# A helical minibinder against a thioredoxin-family protein

The target is a protein of the thiol-disulfide isomerase and thioredoxin family from the Terrabacteria group, possibly one domain of a longer chain.

Target sequence: MPLRMGTPLPELTGATEWINGEVTREQLLGSPVLVHFFAKSCPICHDNMPTVAEWRDRYADLGLKVVAIHMPREQSDTDLEAVRADIEALGIKEPCAIDNLHAIGERFENQLWPAYYVFDAEGVMRGRAGGYAGLRMIEPILKRVLGVEEATV

The site consists mostly of loops. On the target, P72 to Q75 and H102 form one end, Q111 to W113 the middle, and G131 and Y132 the other end, beside the helical residues A133 and R136.

The starting binder has 69 residues, forming two helices joined by a loop.

Starting sequence: SRSREERERERRANLRYARLHLAQAVEELGYLRAELERRGSLDRVEEGMVEAYLEALDNAREPLEKARR

Predicted structure:
């Protein structure tokens, strides 16, 4: 079952490896959080990554914390060297869990690539979206949690 | 060469991946169906999702065969 609205931010334990530092659920509480799932083999994830990076940088002053989760969707996605290289090439500077065993993905009950989960400062999920239109669908939710008016154009 | 245990783990992983791809299919199509029901139409981006999705479904058969052996 996908996570329901109002669900607490799950634990981020069980990653195979962390890139750019490890982060815990406790460290994220007190901040709005965007968690995004991707895979090296996922073209839509790659196409969307510049926008995610822009949000990370633009909204840092509003307290936004961003966490990336690499969740394999095929065997080739478990190659740690290739995944580390992909993370660098994508410009992922936020903490990134490599989740080869799906330990984090299972707690999120994630079934989509890409996937986006927005939590408020109390660790309560305010929205989730994913797949082809996921970035478009999650953006207004993210802006609402941050208190930013949606730009129309 | 790979052991029997390694081949079994690979087979189970492929079944998990195939299940998750199918689950994504169901969720994305459900979204499109719900929007069509609610609005009576899909926008241009959503129409592109349908086409890309049908091609992906056509291409999903081989991973399922590989997972069965």
């Amino acid at each position: 079952m996908p996570l329901r609205m109002g669900t607490p931010l799950p634990e981020l334990t069980g990653a195979t490896e962390w890139i750019n530092g490890e982060v815990t659920r406790e460290q994220l509480l007190g901040s709005p959080v965007l968690v995004h799932f991707f895979a090296k083999s996922c073209p839509i994830c790659h196409d969307n990554m510049p926008t995610v990076a822009e949000w990370r940088d633009r909204y840092a002053d509003l307290g936004l914390k961003v966490v990336a989760i690499h969740m394999p969707r095929e065997q080739s996605d478990t190659d740690l060297e290739a995944v580390r290289a992909d993370i660098e090439a994508l410009g992922i500077k936020e903490p990134c869990a490599i989740d080869n065993l799906h330990a984090i993905g299972e707690r999120f009950e994630n079934q989509l690539w890409p996937a986006y989960y927005v939590f408020d400062a109390e660790g309560v999920m305010r929205g989730r979206a994913g797949g082809y239109a996921g970035l478009r669908m999650i953006e207004p939710i993210l802006k609402r949690v941050l208190g930013v008016e949606e730009a129309t154009v | 060469s790979r052991s029997r245990e390694e081949r079994e783990r690979e087979r189970r992983a492929n079944l998990r991946y195939a299940r998750l791809h199918l689950a994504q299919a169901v969720e994305e199509l459900g979204y499109l169906r719900a929007e069509l029901e609610r609005r009576g139409s899909l926008d241009r981006v959503e129409e592109g999702m349908v086409e890309a999705y049908l091609e992906a479904l056509d291409n999903a058969r081989e991973p399922l065969e590989k997972a069965r052996r």

Every structure and outcome here comes from a computer's prediction of the interface, not from an experiment. Each variant is built on, and compared with, the best design so far, called the current lead. Substitutions always refer to the binder.

## The contact face of helix 1

A13→W with A23→E, both in helix 1, greatly reduces predicted binding. Originally A13 grazes the target's Q75 and A23 rests against its Q111, but the variant has no reliable placement. A bulky indole or a new charge could be awkward where only a methyl group stood. The starting design remains the lead.

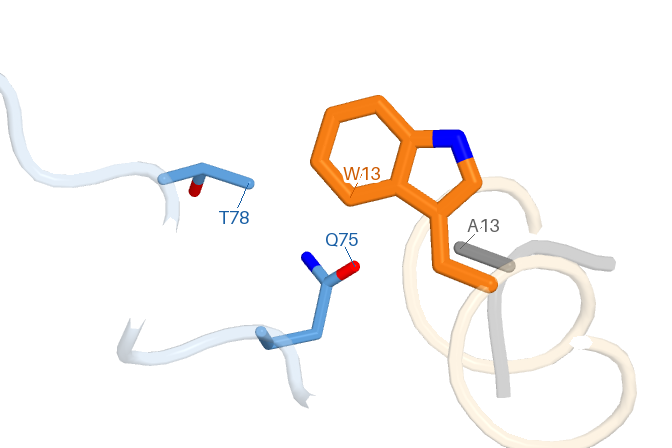
A13→W, overlaid on the earlier pose near Q75 and T78, with the old side chain gray, the new one orange and target residues blue. Throughout, dashed lines are the polar contacts of just the one model drawn; the description keeps to bonds found in a majority of the models.

E28→Q, further along helix 1, is predicted to be helpful and gives a new lead. The glutamate lies against the target's G131 and hydrogen-bonds to the Y132 backbone, whereas the neutral amide only brushes them. Elsewhere, binder N14 gains a hydrogen bond to target Q75. The local contacts do not explain the gain, which may reflect a small shift of the whole helix.

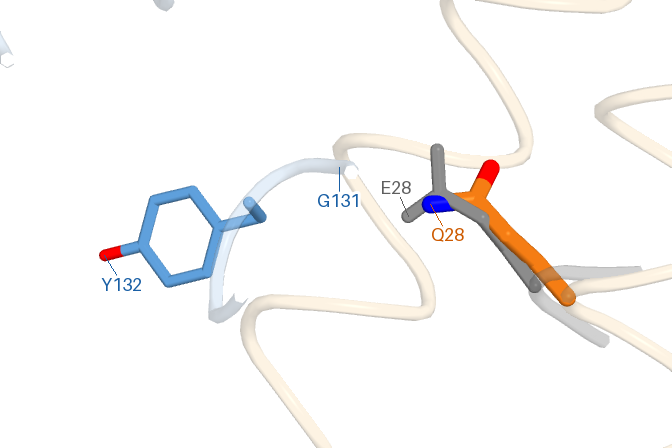
E28→Q beside the target's G131 and Y132.

## The Q111–W113 loop and the flanks of helix 2

With L20→F in helix 1 and E55→R in helix 2, the modelled interaction gets much weaker. In the lead, L20 nestles against the target's Q111 and W113, while E55 skims P43 and I44. The variant finds no dependable position. The phenyl ring may fit poorly, though the charge reversal could also be responsible.

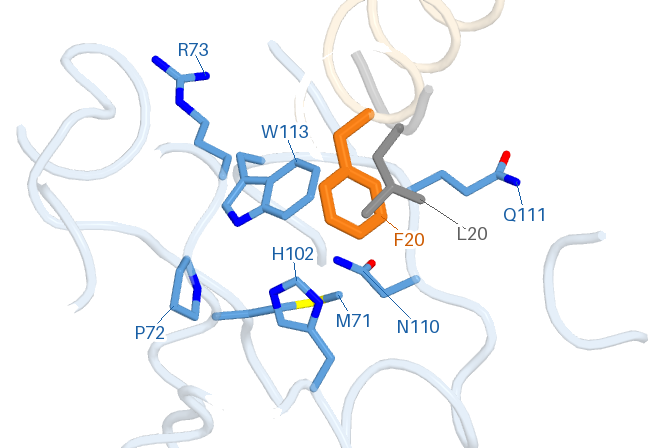
L20→F among target residues including H102, Q111 and W113.

L20→E with Q24→L, a helical turn apart, scores far below the current lead. Besides the packing of L20, this pair disturbs Q24, which lies against the target's L112 and hydrogen-bonds to the W113 backbone. No convincing complex emerges. Leucine cannot make that bond, and glutamate is probably costly to bury in place of leucine.

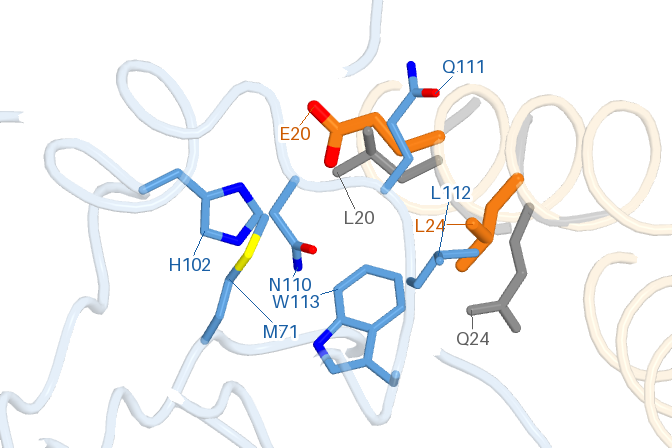
Q24→L and L20→E, overlaid on the earlier pose near the target's Q111, L112 and W113.

A23→E with E55→D makes a poorer predicted binder. E23 still meets the target's Q111, but the shorter D55 loses the faint contact with P43 and I44. Either change could carry the cost. Since E23 can occupy a bound model here, W13 probably contributed to the earlier collapse.

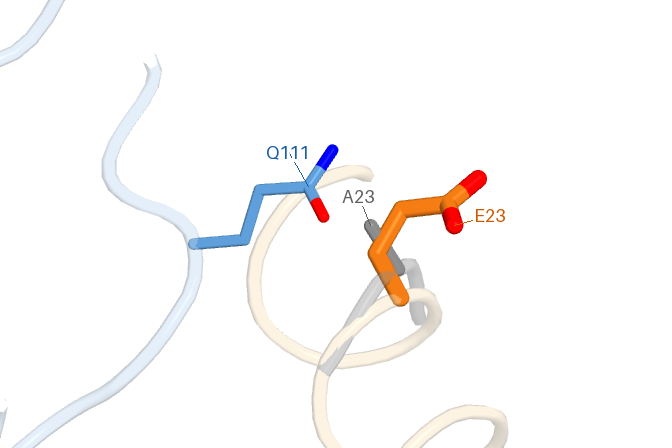
A23→E next to the target's Q111.

E27→H in helix 1, together with G48→E in helix 2, is predicted to be harmful. Histidine keeps the contact with the target's L112 but gives up the salt bridge that E27 makes to R128 in this lead. E48 also loses glycine's light touch on target Y132. Binder Q24 gains packing on W113, but the N14–Q75 bond and V45–R136 contact disappear. The lost charge pair is one plausible cause.

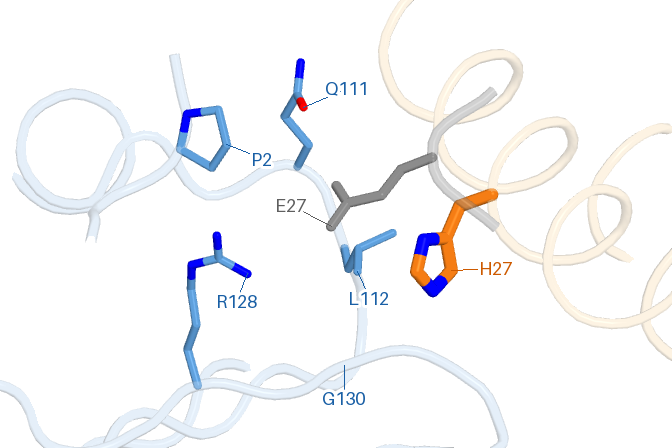
E27→H near the target's L112 and R128.

Predicted binding is sharply reduced by E27→P with A52→V. The lead uses E27 against the target's L112 and R128, and A52, in helix 2, against Y132; the variant cannot be placed with confidence. Proline removes both the charge and a helical backbone hydrogen bond, while branched valine may crowd the tyrosine.

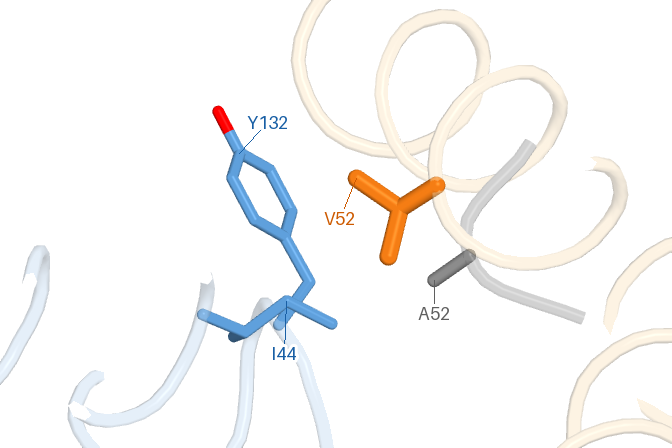
A52→V near the target's I44 and Y132.

## The connecting loop and R136

V45→I in the binder's loop, with M49→E early in helix 2, scores below the current lead. I45 loses valine's contact with the target's R136. Residue 49 leaves A133 to lie on Y132 and form a salt bridge with R136, and binder E46 gains packing and a hydrogen bond with Y132. Further away, the N14–Q75 bond goes, as does a close approach between binder E62 and target E74. Attractive new contacts evidently do not ensure a better prediction.

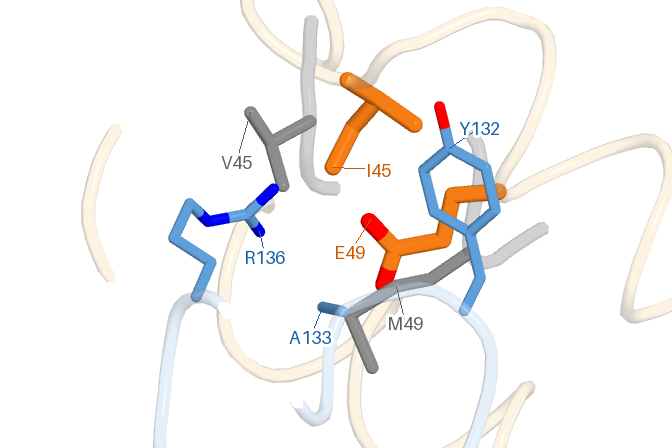
M49→E and V45→I beside the target's Y132, A133 and R136.

## The middle of the interface

Q24→F with E55→M gives a much poorer predicted binder. It has no settled pose in place of the lead's, where Q24 engages the target's L112 and W113 and E55 grazes P43 and I44. Phenylalanine adds bulk and cannot hydrogen-bond to the W113 backbone, a likely cost, although the methionine may share the blame.

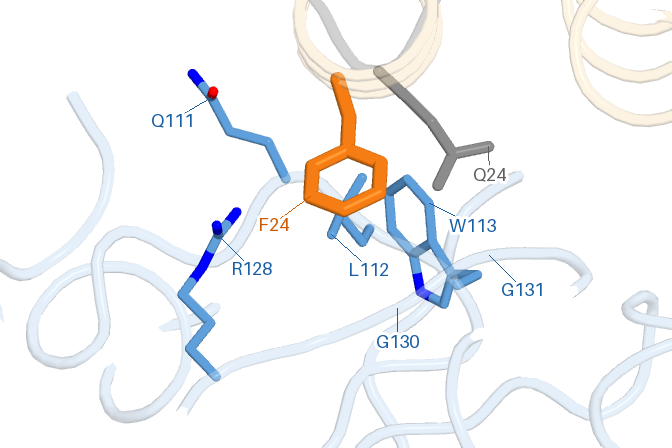
Q24→F, overlaid on the earlier pose near the target's L112, W113 and G131.

H21→N alone, in helix 1, weakens the modelled interaction severely. Histidine hydrogen-bonds to the backbone of the target's R73 and packs against R73 and W113. With asparagine, the binder's position becomes uncertain. The amide can still form hydrogen bonds, so the ring's reach and flat surface probably matter.

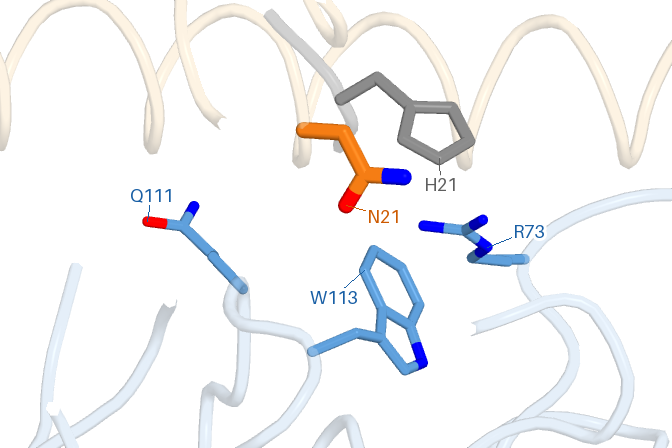
H21→N, overlaid on the earlier pose near the target's R73, Q111 and W113.

L20→V, also alone, is predicted to be very harmful. The packing on the target's Q111 and W113 gives way to an unreliable model. Valine is hydrophobic too, but shorter, branched closer to the backbone and less suited to helices, which suggests that hydrophobicity is not enough here.

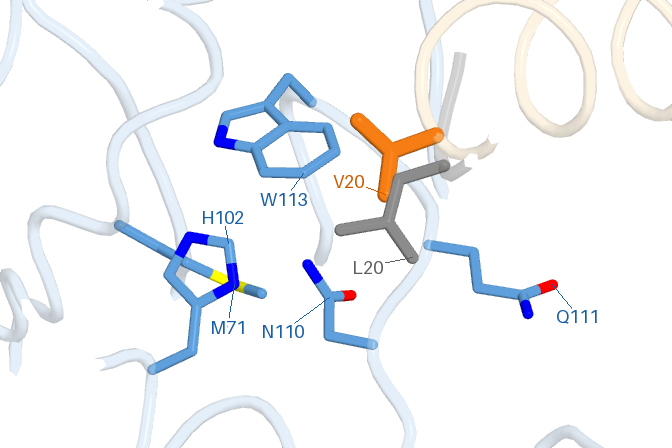
L20→V near the target's M71, Q111 and W113.

L20→H with A52→E falls far below the current lead in predicted binding. Both replace nonpolar side chains that touch target aromatics, W113 for L20 and Y132 for A52, and no credible pose results. Burying polar groups at either position could be the problem.

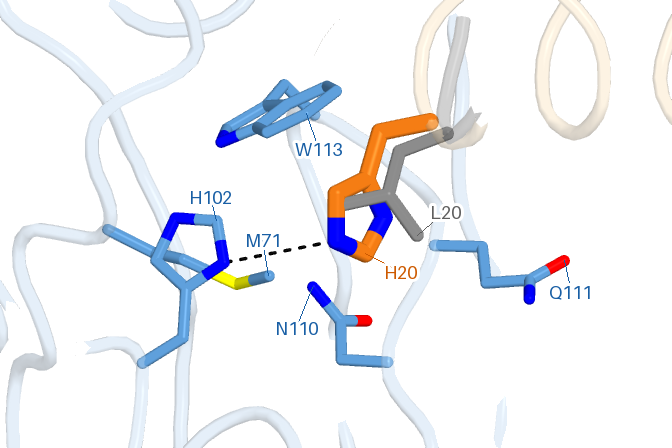
L20→H near the target's H102, Q111 and W113.

## The edges of the site

Predicted binding is improved by V26→E in helix 1 with M49→A, and this variant becomes the lead. Residue 26 makes no lasting target contact in either form. Residue 49 moves from the target's A133 to Y132, where binder Y31 now packs and Q28 gains a backbone hydrogen bond. Binder R16 also reaches H102, while the N14–Q75, E27–R128 and V45–R136 contacts are lost. The smaller alanine may let the helices settle around Y132, but its effect cannot be separated from that of E26.

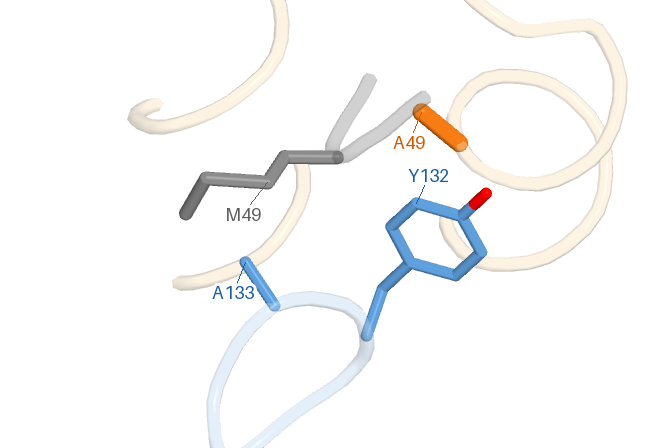
M49→A beside the target's Y132 and A133.

L32→V in helix 1 with P63→Q in helix 2 yields a better predicted binder, and both are carried forward. Residue 32 has no steady target contact before or after. Q63 reaches the target's E74, which proline did not, and binder Y17 gains contact with Q75 as E55 leaves P43. Removing a proline may also regularize helix 2, though neither substitution is tested alone.

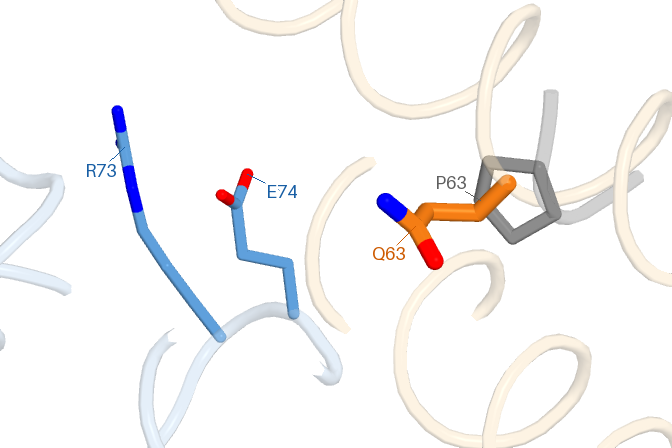
P63→Q near the target's R73 and E74.

## Around L112

The modelled interaction gets far weaker when L20→F is paired with Q24→L. The lead's packing along the target's Q111 to W113 and its bond to the W113 backbone are replaced by no trustworthy arrangement. Both new residues are hydrophobic, which suggests that this loop needs matched shape and hydrogen bonding more than extra nonpolar surface.

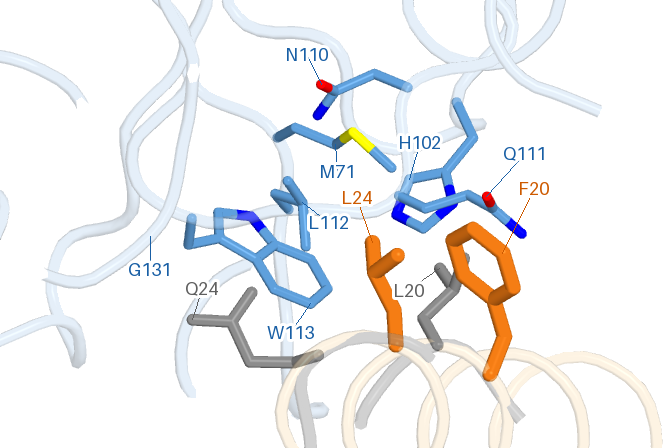
L20→F and Q24→L, overlaid on the earlier pose near the target's Q111, L112 and W113.

E27→Q by itself scores far below the current lead. Here E27 lies against the target's L112 without a steady salt bridge, yet the similarly sized amide leaves the binder without a well-defined placement. The negative charge may still matter near R128, although the contacts do not explain why this loss exceeds that of the histidine variant.

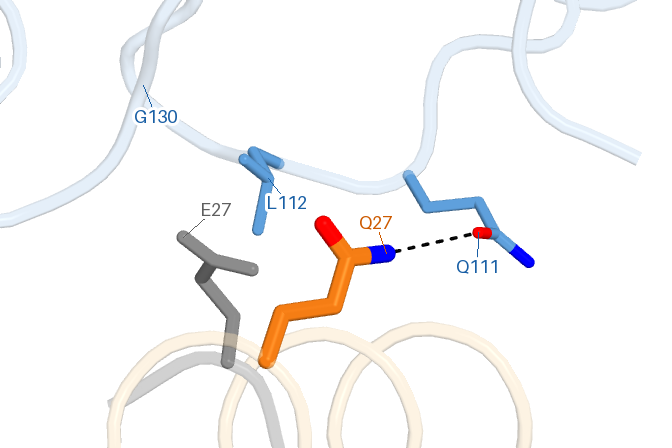
E27→Q near the target's Q111, L112 and G130.

## The Q75 and Y132 ends

E10→K in helix 1 with E46→Y in the loop reduces predicted binding. Lysine makes fuller contact with the target's Q75 than glutamate did. Y46, however, holds no steady contact, whereas E46 packs on Y132 and pairs with R136. Losing that salt bridge is the more likely cause.

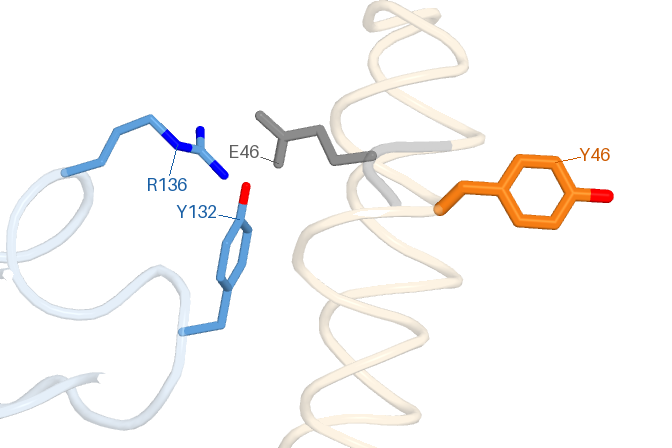
E46→Y near the target's Y132 and R136.

N14→Y with Q28→E, both in helix 1, scores above the current lead and replaces it. Y14 gives up asparagine's slight contact with the target's Q75. The restored E28 keeps the G131 contact and the bond to the Y132 backbone, and adds packing on Y132. Because the opposite substitution helped earlier, either the preference at 28 depends on its surroundings or Y14 supplies the gain indirectly.

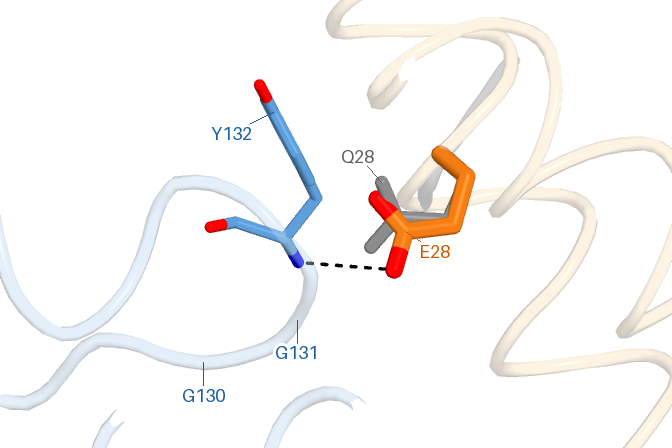
Q28→E beside the target's G130, G131 and Y132.

E46→W alone is predicted to be strongly harmful, so the lead stands. Tryptophan packs on the target's A133 and R136, but forfeits the salt bridge and the Y132 contact. Binder Y31 trades its hydrogen bond to R136 for one to the G130 backbone, V45 gains a backbone bond to Y132, and A52 leaves that ring. As with Y46, an aromatic group seems a poor replacement for a carboxylate facing arginine.

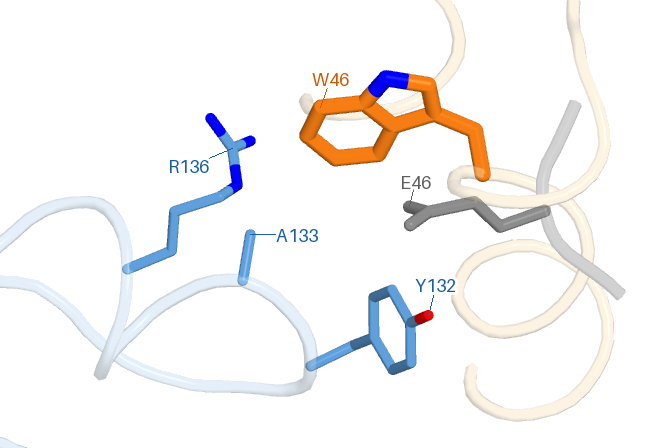
E46→W beside the target's Y132, A133 and R136.

## What the target asks of a binder

The best design carries N14→Y, V26→E, L32→V, M49→A and P63→Q, with residue 28 back to glutamate. Its predicted binding is far better than that of the start, and its interface is modelled with confidence.

Final sequence: SRSREERERERRAYLRYARLHLAQAEEELGYVRAELERRGSLDRVEEGAVEAYLEALDNAREQLEKARR

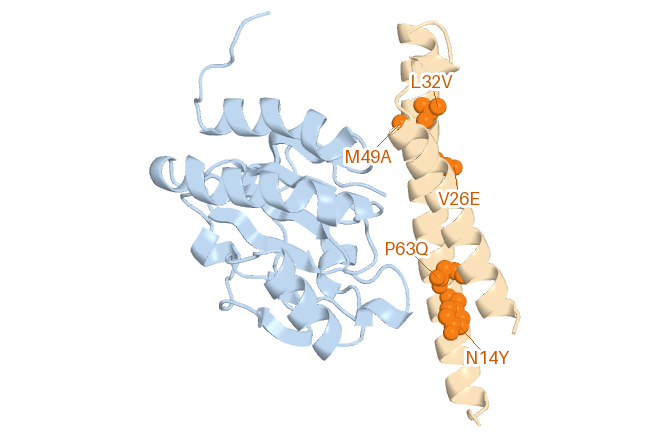
The final complex, with the target pale blue, the binder pale orange and side chains that differ from the start as orange spheres.

The predictions favor preserving the center of helix 1: leucine at 20 against the target's Q111 and W113, histidine at 21 bonded to the R73 backbone, and glutamate at 27 beside L112. Glutamine at 24, bonded to the W113 backbone, also appears important, although it is never changed alone. Binder Y17, never varied, covers the target's P72 to Q75 and H102, and E55 ends up paired with R73.

At the other end, the favored arrangement surrounds the target's Y132 with binder Y31, alanines at 49 and 52, and glutamate or glutamine at 28, while E46 supplies a salt bridge to R136. The predictions argue against reshaping L20, shortening H21, neutralizing E27 or putting an aromatic residue at 46. They also caution, from paired substitutions only, against hydrophobic replacements for Q24 and larger side chains at 13, 23 and 52.